Interviewer: How does the starting design, a 74-residue minibinder, sit on this cadherin domain of human Protocadherin Fat 4?

Target: VSKLYYFEISEAAPKGTIVGEVFASDRDLGTDGEVHYLIFGNSRKKGFQINKKTGQIYVSGILDREKEERVSLKVLAKNFGSIRGADIDEVTVNVTVLDANDPPIF

Starting design: SENIAFAKYLIRRTYIDLKRYKRMLKRNIKQLKKSSSKKDIKYLKLMIRTYKNKIKNSKRDIKIMKRILREMLQ

The two are predicted to dock like this:
Amino acid sequence: VSKLYYFEISEAAPKGTIVGEVFASDRDLGTDGEVHYLIFGNSRKKGFQINKKTGQIYVSGILDREKEERVSLKVLAKNFGSIRGADIDEVTVNVTVLDANDPPIF
Amino acid sequence: SENIAFAKYLIRRTYIDLKRYKRMLKRNIKQLKKSSSKKDIKYLKLMIRTYKNKIKNSKRDIKIMKRILREMLQ
């Protein structure tokens, strides 16, 4: 089952700023599984990374709204402690990079 | 890259779990053949079903992760 997340972040946000958090669906309902998160695919991590254990997405580089206003990230969530055995979710995260009120050079 | 190495790690770890689940399935089947207690038989049948499901899900997950790894390597 695919999940879809929407977050917003200022283009002026410094490195380390938390953008949002994703969860594996079955683990959010009270499983005590161990979940690992990984960004994959052709939708390059353009200034974003994910915490492998928590699923928190954070700014890892300089954001340029004029190059890419809407960023699509694909995330794999793999659960090793599920009661039903190994579980996988594929997650799509859409991040809108907001104007910092100082537009870049035209 | 870090993400490719981590994807390979996730696949390897899943193969290790799959092997363990197959061993546990065999162990419970053997124990079921020796059992005459109604309580033990009920528990062992539940364990057998559980490990069969873990095996099925692990195989599916390996296929998915291998597809994702191939996509990452393009």

Designer: Two helices lie against the target's strands and loops. On the first, Phe6, Leu10 and Arg13 gather around target His36. The second runs past target Lys78 and Ile88 to Leu38 and Phe40. These structures and binding effects, however plausible, are computed rather than measured.

Interviewer: The first variant mutates binder Arg13 to Leu, Asn53 to His and Asp61 to Trp. Arg13 and Asp61 form salt bridges with target Glu34 and Lys78 respectively; Asn53 has no lasting contact. Is predicted binding better or worse?

Designer: Far worse, with no reliable pose. Replacing two charge partners with hydrophobic groups probably hurts, though their effects cannot be separated.

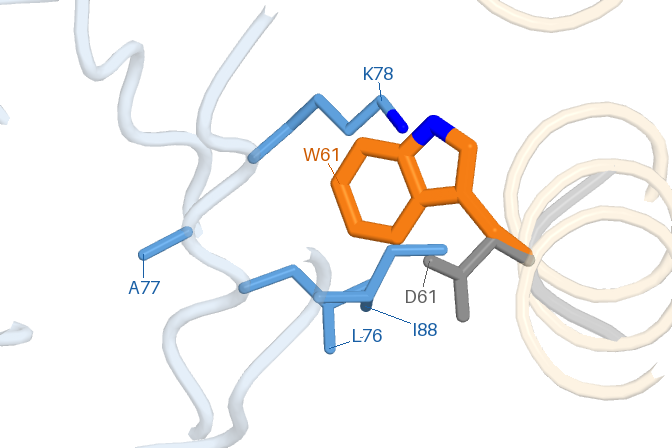
Asp61 to Trp, old binder overlaid on the new pose, with the old side chain gray, the new orange, and target Leu76, Ala77, Lys78 and Ile88 blue. Only one of the repeated predictions is pictured each time, with dashes for its possible hydrogen bonds; the text goes by what most predictions agree on, which may be fewer bonds.

Interviewer: Take Phe6 to His, Asn28 to Tyr and Ser35 to Ala. Only Phe6 touches the target, at His36, Leu38 and Lys52. Does predicted binding improve?

Designer: Yes, and this becomes the running best. His6 leaves target Leu38 but still meets Lys52 and His36, adding a hydrogen bond to the latter. A polar ring may suit this polar patch, though the other mutations could contribute.

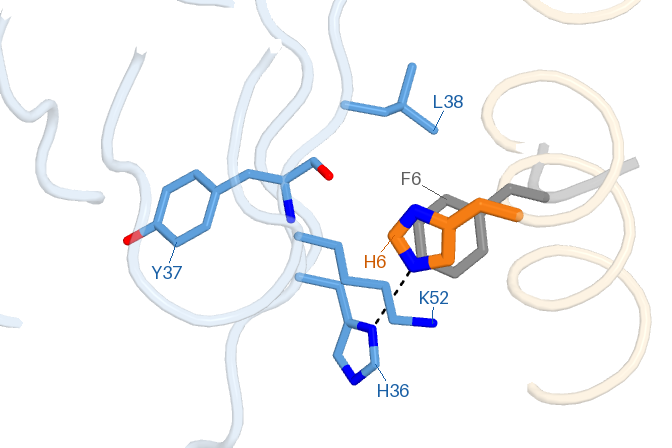
Phe6 to His beside target His36, Leu38 and Lys52.

Interviewer: Binder Asn3 hydrogen-bonds to target Ile39's backbone, Leu10 rests against target His36 and Phe80, and Thr50 grazes target Ile83. True or false: Asn3 to Phe, Leu10 to Ser and Thr50 to Val weaken predicted binding.

Designer: True. Phe3 and Ser10 lose contact, and Val50 meets target Ile88 in a different pose. Serine is probably too small and polar to replace leucine's packing.

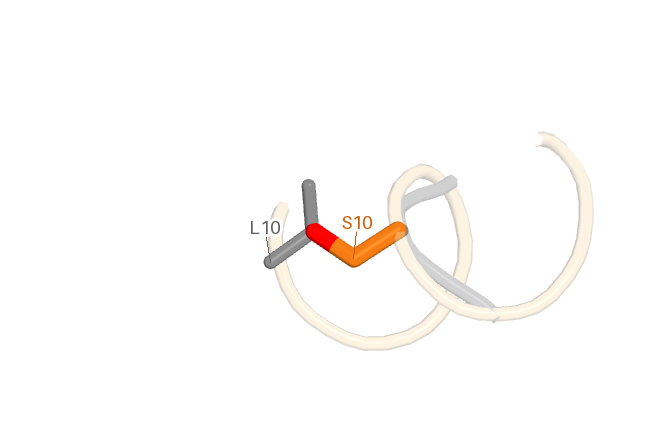
Leu10 to Ser, old binder overlaid on the new pose, with no target residue close enough to draw.

Interviewer: Consider Arg13 to Leu, Arg20 to Lys and Asp40 to Thr. Only Arg13 engages the target, at Glu34 and Phe80. Is this predicted to outperform the running best?

Designer: No, it underperforms. Leu13 still touches target Phe80 but cannot pair with Glu34, a likely cost. Binder His6 also loses its hydrogen bond.

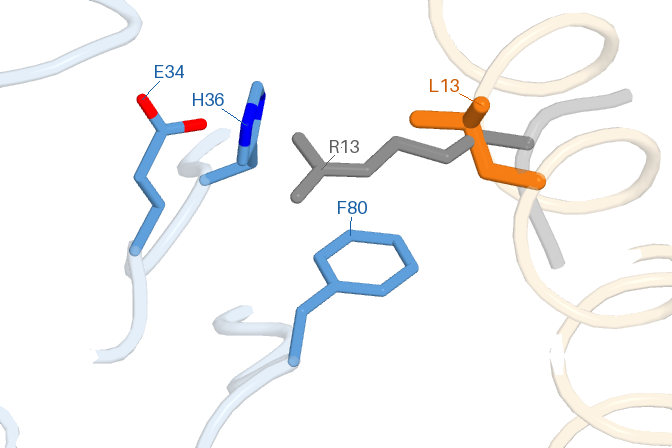
Arg13 to Leu beside target Glu34, His36 and Phe80.

Interviewer: Binder Ala35 has no steady partner, Asn57 brushes target Gly85 and Ala86, and Met65 touches target Ile88. Do Ala35 to Ser, Asn57 to Ser and Met65 to Leu tighten or loosen the modelled complex?

Designer: Neither, so the running best stays. Ser57 hydrogen-bonds to target Asp87 and Leu65 moves to target Leu76, while binder Ile68 and Met72 lose some packing. Gains and losses may cancel.

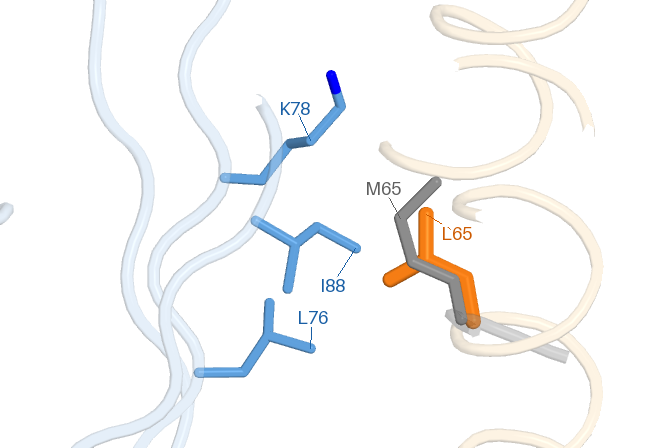
Met65 to Leu among target Leu76, Lys78 and Ile88.

Interviewer: Next come Asn3 to Asp, Arg13 to Leu and Met65 to Leu. The originals contact target Ile39, Glu34 with Phe80, and Ile88, respectively. Is predicted binding better or worse?

Designer: Worse. Asp3 pairs with target Arg44, and Leu65 touches target Leu76 and Ile88. Leu13 keeps only target Phe80, so the new salt bridge apparently cannot replace the lost one.

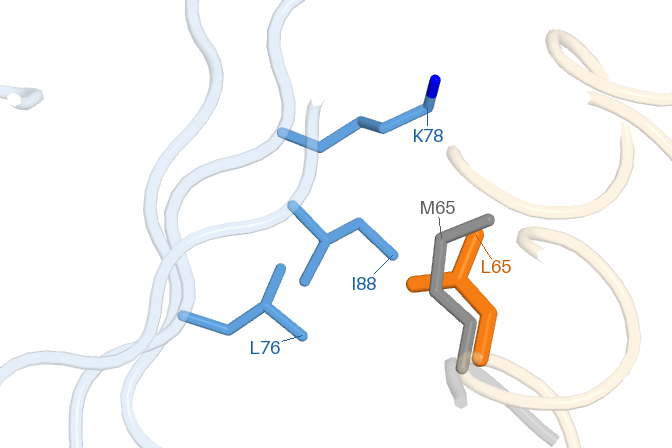
Met65 to Leu beside target Leu76, Lys78 and Ile88.

Interviewer: Binder Ala7 grazes target Leu38, Arg13 holds target Glu34, and Arg60 skims target Ala86 and Asp87. Do Ala7 to Met, Arg13 to Met and Arg60 to Lys improve predicted binding?

Designer: No, it declines. Met7 reaches target Leu38 and Leu76, Met13 retains target Phe80, and Lys60 has no stable contact. Methionine is long but uncharged, suggesting the missing charge at 13 matters.

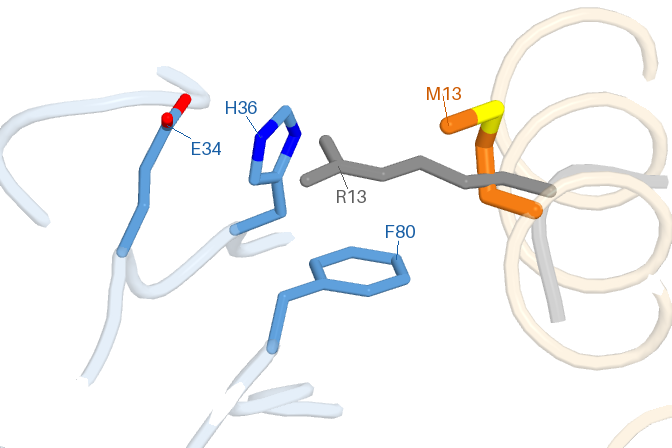
Arg13 to Met beside target Glu34, His36 and Phe80.

Interviewer: Now Lys8 to Arg, Tyr43 to Glu and Asn57 to Ser. Only Asn57 reaches the target, brushing Gly85 and Ala86. True or false: predicted binding is less tight.

Designer: False; it is tighter, giving a new running best. Ser57 hydrogen-bonds to target Asp87, which also pairs with binder Lys54, while binder Thr50 and Tyr51 meet target Ile83. A small hydroxyl plausibly suits that carboxylate, but the earlier Ser57 variant only ties, so its companions seem to matter.

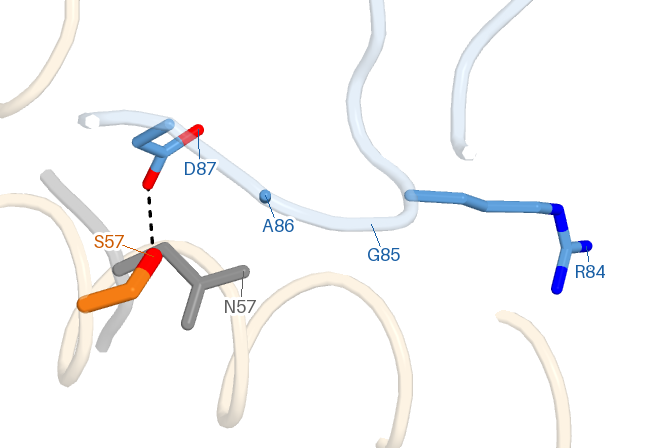
Asn57 to Ser beside target Arg84, Gly85, Ala86 and Asp87.

Interviewer: Take Gln31 to Met, Ser58 to Thr and Met65 to Leu. Only Met65 has target partners, now Leu76, Lys78 and Ile88. Is this predicted to outperform the running best?

Designer: No, it is on par. Leu65 keeps target Leu76 and Ile88, and Thr58 grazes target Asp87. Either hydrophobic side chain seems adequate at 65.

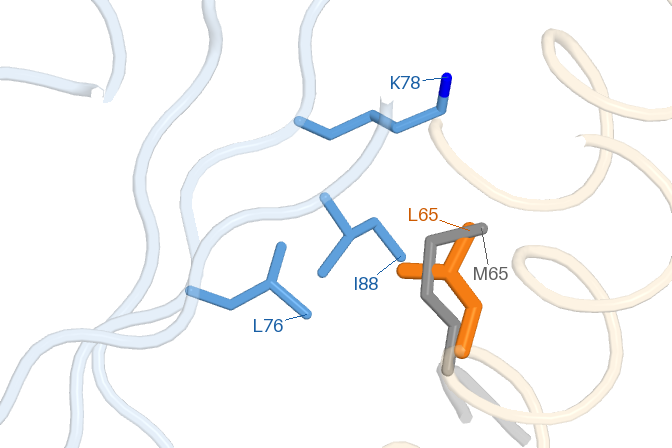
Met65 to Leu near target Leu76, Lys78 and Ile88.

Interviewer: Ile16 to Arg, Gln31 to Met and Ser58 to Thr replace residues without steady target contacts. Does the modelled complex tighten or loosen?

Designer: Neither. Thr58 merely brushes target Asp87, probably too little to matter.

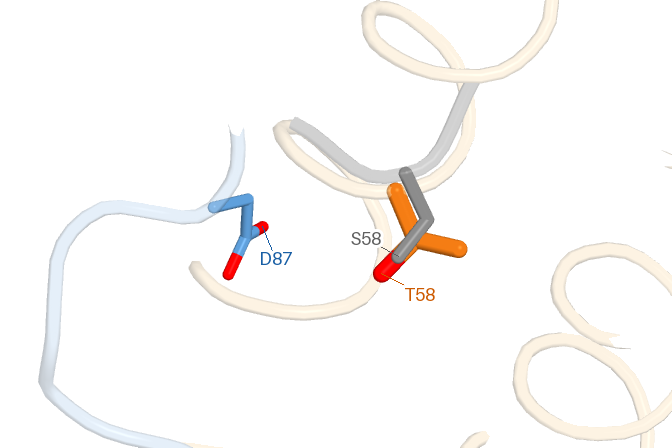
Ser58 to Thr near target Asp87.

Interviewer: What about Ala35 to Ser, Thr50 to Gln and Ser58 to Thr? Only Thr50 touches the target, at Ile83. Is predicted binding better or worse?

Designer: Worse. Gln50 keeps that contact, but binder Lys54 and Ser57 lose their bonds to target Asp87, and binder His6 loses its hydrogen bond. Those losses may explain the decline.

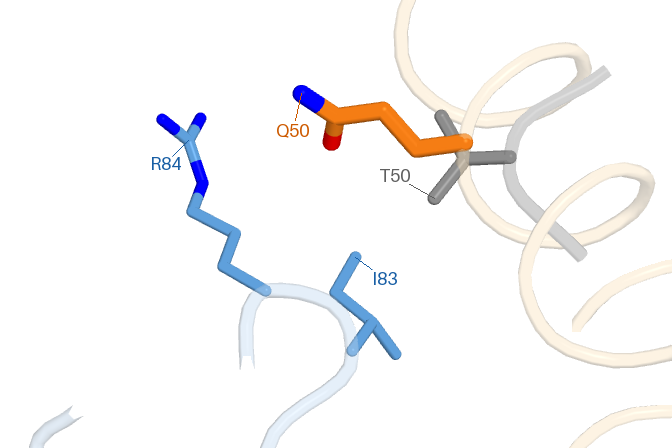
Thr50 to Gln beside target Ile83 and Arg84.

Interviewer: Tyr15 to Lys, Met24 to Asp and Leu44 to Asn change positions with no lasting target contact. Does predicted binding improve?

Designer: Yes, and this becomes the running best. The new residues are more polar and also stay off the target, so contacts don't explain the gain.

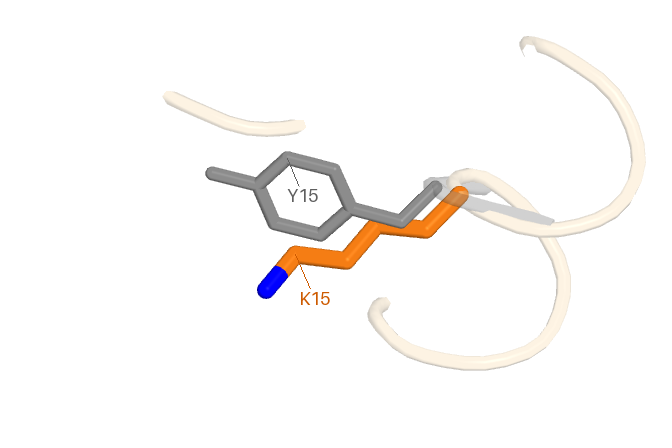
Tyr15 to Lys, with no target residue close enough to draw.

Interviewer: Binder Asn3 bonds to target Ile39; Lys54 engages target Ser82, Ile83 and Asp87; Met72 covers target Leu38 and Phe40. True or false: Asn3 to Glu, Lys54 to Asn and Met72 to Phe weaken predicted binding.

Designer: False; it is roughly equal. Glu3 pairs with target Arg44, Asn54 bonds to the backbone of target Ser82 and Ala86, and Phe72 meets target Phe40 and Arg44. These may offset the lost bonds to target Asp87.

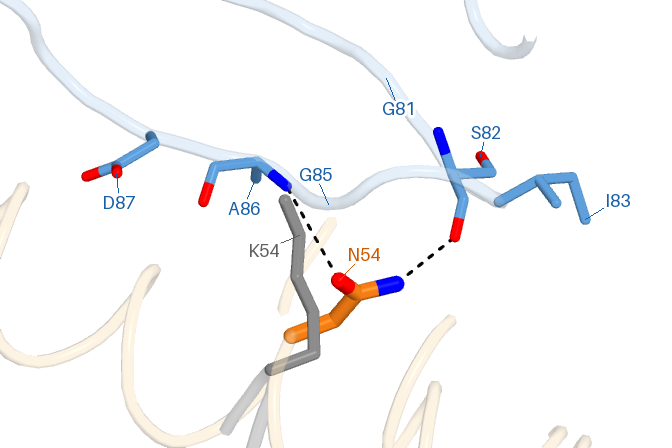
Lys54 to Asn beside target Ser82, Ile83, Ala86 and Asp87.

Interviewer: Consider Arg13 to Met, Asp17 to Gln and Ser57 to Asn. Arg13 and Ser57 hold target Glu34 and Asp87 respectively, while Asp17 skims target Phe80. Is this predicted to outperform the running best?

Designer: No, it underperforms. Gln17 and Asn57 bond to the target backbone at Phe80 and Arg84, apparently a poor exchange for those bonds to carboxylates.

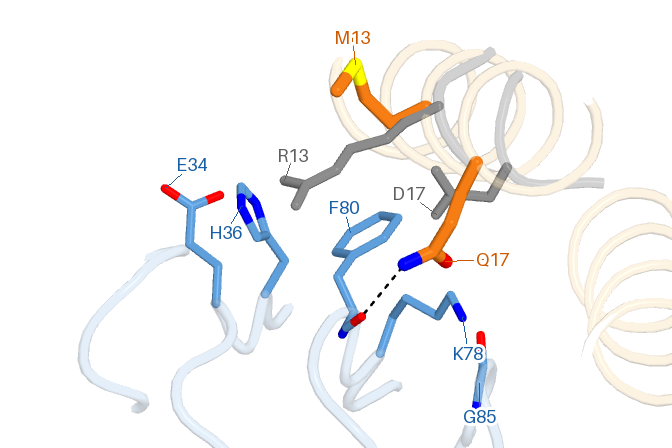
Arg13 to Met and Asp17 to Gln near target Glu34, His36 and Phe80.

Interviewer: Binder Ala7 brushes target Leu38, Arg13 pairs with target Glu34, and Thr50 touches target Ile83. Do Ala7 to Leu, Arg13 to Met and Thr50 to Leu come into the next variant, or is it Ala5 to Arg, Thr50 to Gln and Ser58 to Thr?

Designer: The latter, where Ala5 and Ser58 have no steady partners.

Interviewer: Does the modelled complex tighten or loosen?

Designer: Neither. Gln50 keeps target Ile83, while binder Lys54 trades its salt bridge for a bond to target Gly85's backbone. Gln50 and Thr58 thus seem tolerable here, despite appearing in a poorer variant earlier.

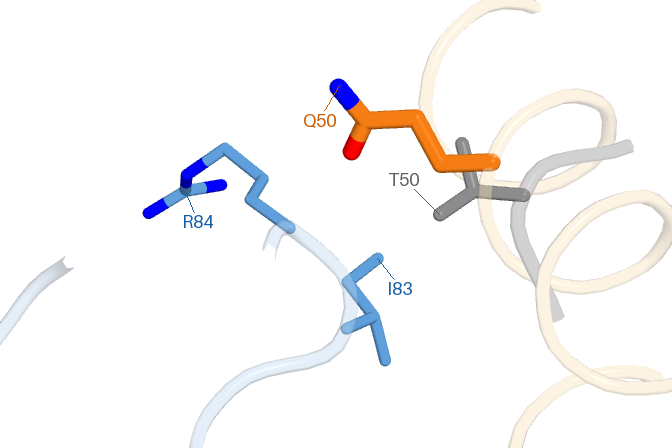
Thr50 to Gln near target Ile83 and Arg84.

Interviewer: Binder Thr14 grazes target Lys78 and Phe80, Ser58 lacks a partner, and Met72 covers target Leu38 and Phe40. Do Thr14 to Asp, Ser58 to Arg and Met72 to Trp leave predicted binding better or worse?

Designer: Worse. Asp14 pairs with target Lys78, but Arg58 brings positive charge near that same lysine. Trp72 moves onto target Ile39 and Arg44, the pose shifts, and several contacts with target Ile83 disappear. Repulsion and bulk may both contribute.

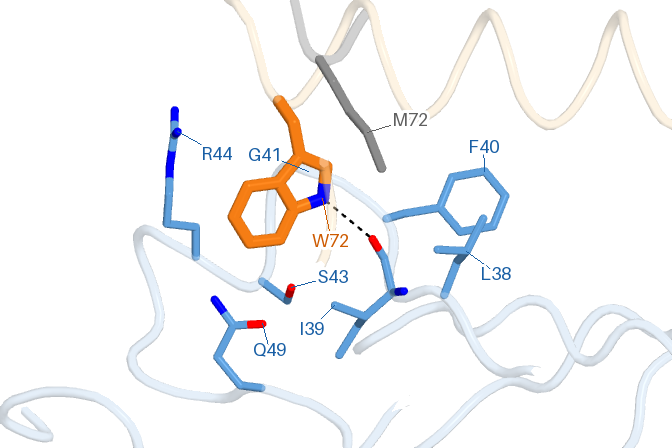
Met72 to Trp near target Leu38, Ile39, Phe40 and Arg44.

Interviewer: Take Asn3 to Asp, Ala35 to Ser and Thr50 to Leu. Asn3 meets target Ile39 and Thr50 target Ile83, while Ala35 is unengaged. Does predicted binding improve?

Designer: No, it is on a par. Leu50 keeps target Ile83, and Asp3 pairs with target Arg44, perhaps balancing the hydrogen bonds lost at binder positions 3 and 6.

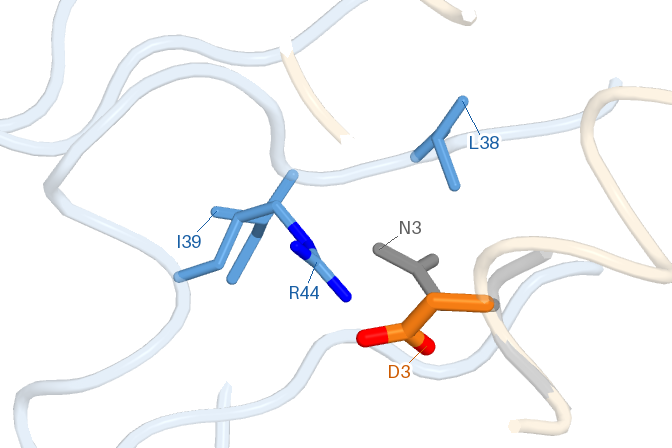
Asn3 to Asp beside target Leu38, Ile39 and Arg44.

Interviewer: Binder Ala7 skims target Leu38, Arg13 holds target Glu34 and Phe80, and Thr50 meets target Ile83. True or false: Ala7 to Leu, Arg13 to Met and Thr50 to Leu weaken predicted binding.

Designer: True. The replacements lie against target Leu38, Phe80 and Ile83 respectively, but the bonds to target Glu34 and Asp87 vanish. Hydrophobic contact again seems an inadequate substitute.

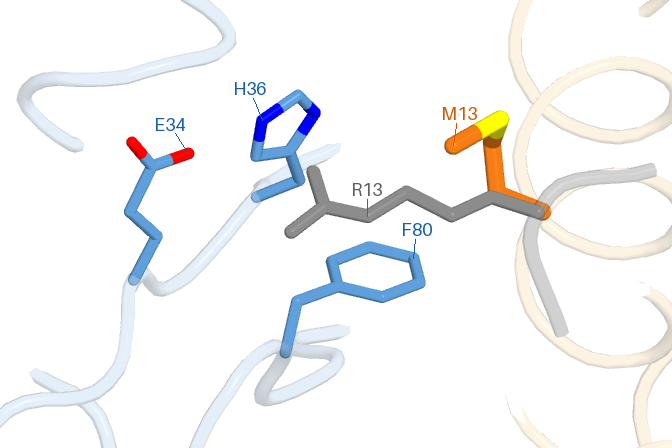
Arg13 to Met near target Glu34, His36 and Phe80.

Interviewer: Binder Leu10 touches target His36 and Phe80, Arg13 pairs with target Glu34, and Asp17 grazes target Phe80. Are Leu10 to Met, Arg13 to Trp and Asp17 to Val predicted to outperform the running best?

Designer: No, they do far worse. Met10 spreads onto target Leu38, Leu76 and Lys78, but Trp13 keeps only target Phe80. Val17 just brushes target Ile83, which the second helix releases. That release and the missing salt bridge probably outweigh the added packing.

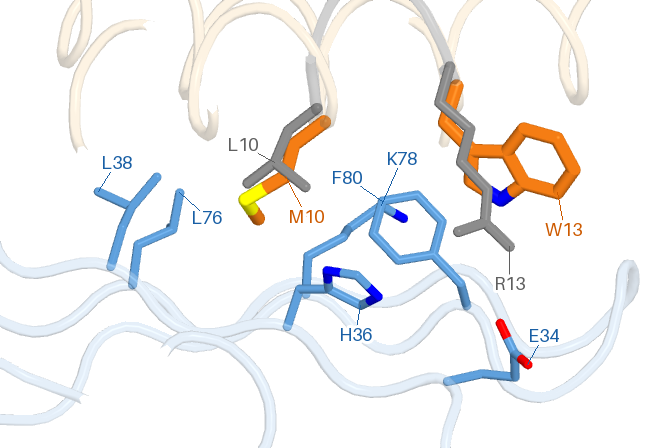
Leu10 to Met and Arg13 to Trp near target Glu34, His36, Leu38 and Phe80.

Interviewer: Which design is best overall?

Designer: The one carrying His6, Arg8, Lys15, Asp24, Tyr28, Ala35, Glu43, Asn44 and Ser57. It is predicted to bind far better than the start, with moderate confidence in its interface.

Final design: SENIAHARYLIRRTKIDLKRYKRDLKRYIKQLKKASSKKDIKENKLMIRTYKNKIKSSKRDIKIMKRILREMLQ

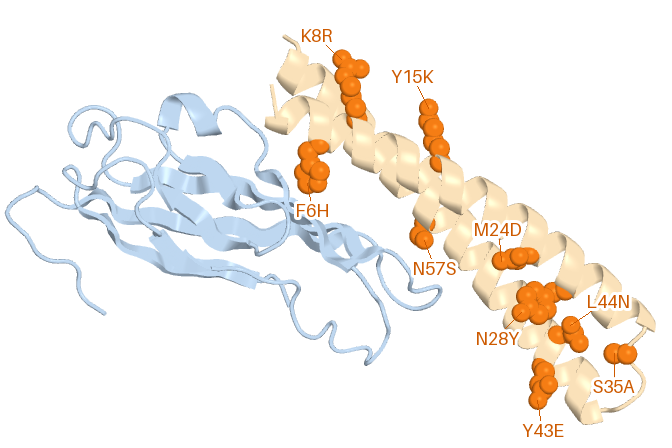
The final complex, target pale blue and binder pale orange, with side chains that differ from the start as orange spheres.

Interviewer: What does this target want from a binder?

Designer: The predictions most consistently favor Arg13 opposite target Glu34: every variant replacing it fares worse, though always alongside other mutations. Nearby, they favor a hydrogen-bonding ring at 6 and leucine at 10, both against target His36.

On the second helix, they favor Thr50 and Tyr51 against target Ile83, donors such as Lys54 and Ser57 for target Asp87, and an acid at 61 for target Lys78. Hydrophobic side chains at 64, 65, 68 and 72 cover target Ile88, Leu76, Phe40 and Leu38.

They disfavor trading the salt bridges at 13 and 61 for hydrophobic bulk and, more tentatively, shrinking Leu10, putting positive charge at 58 or placing tryptophan at 72.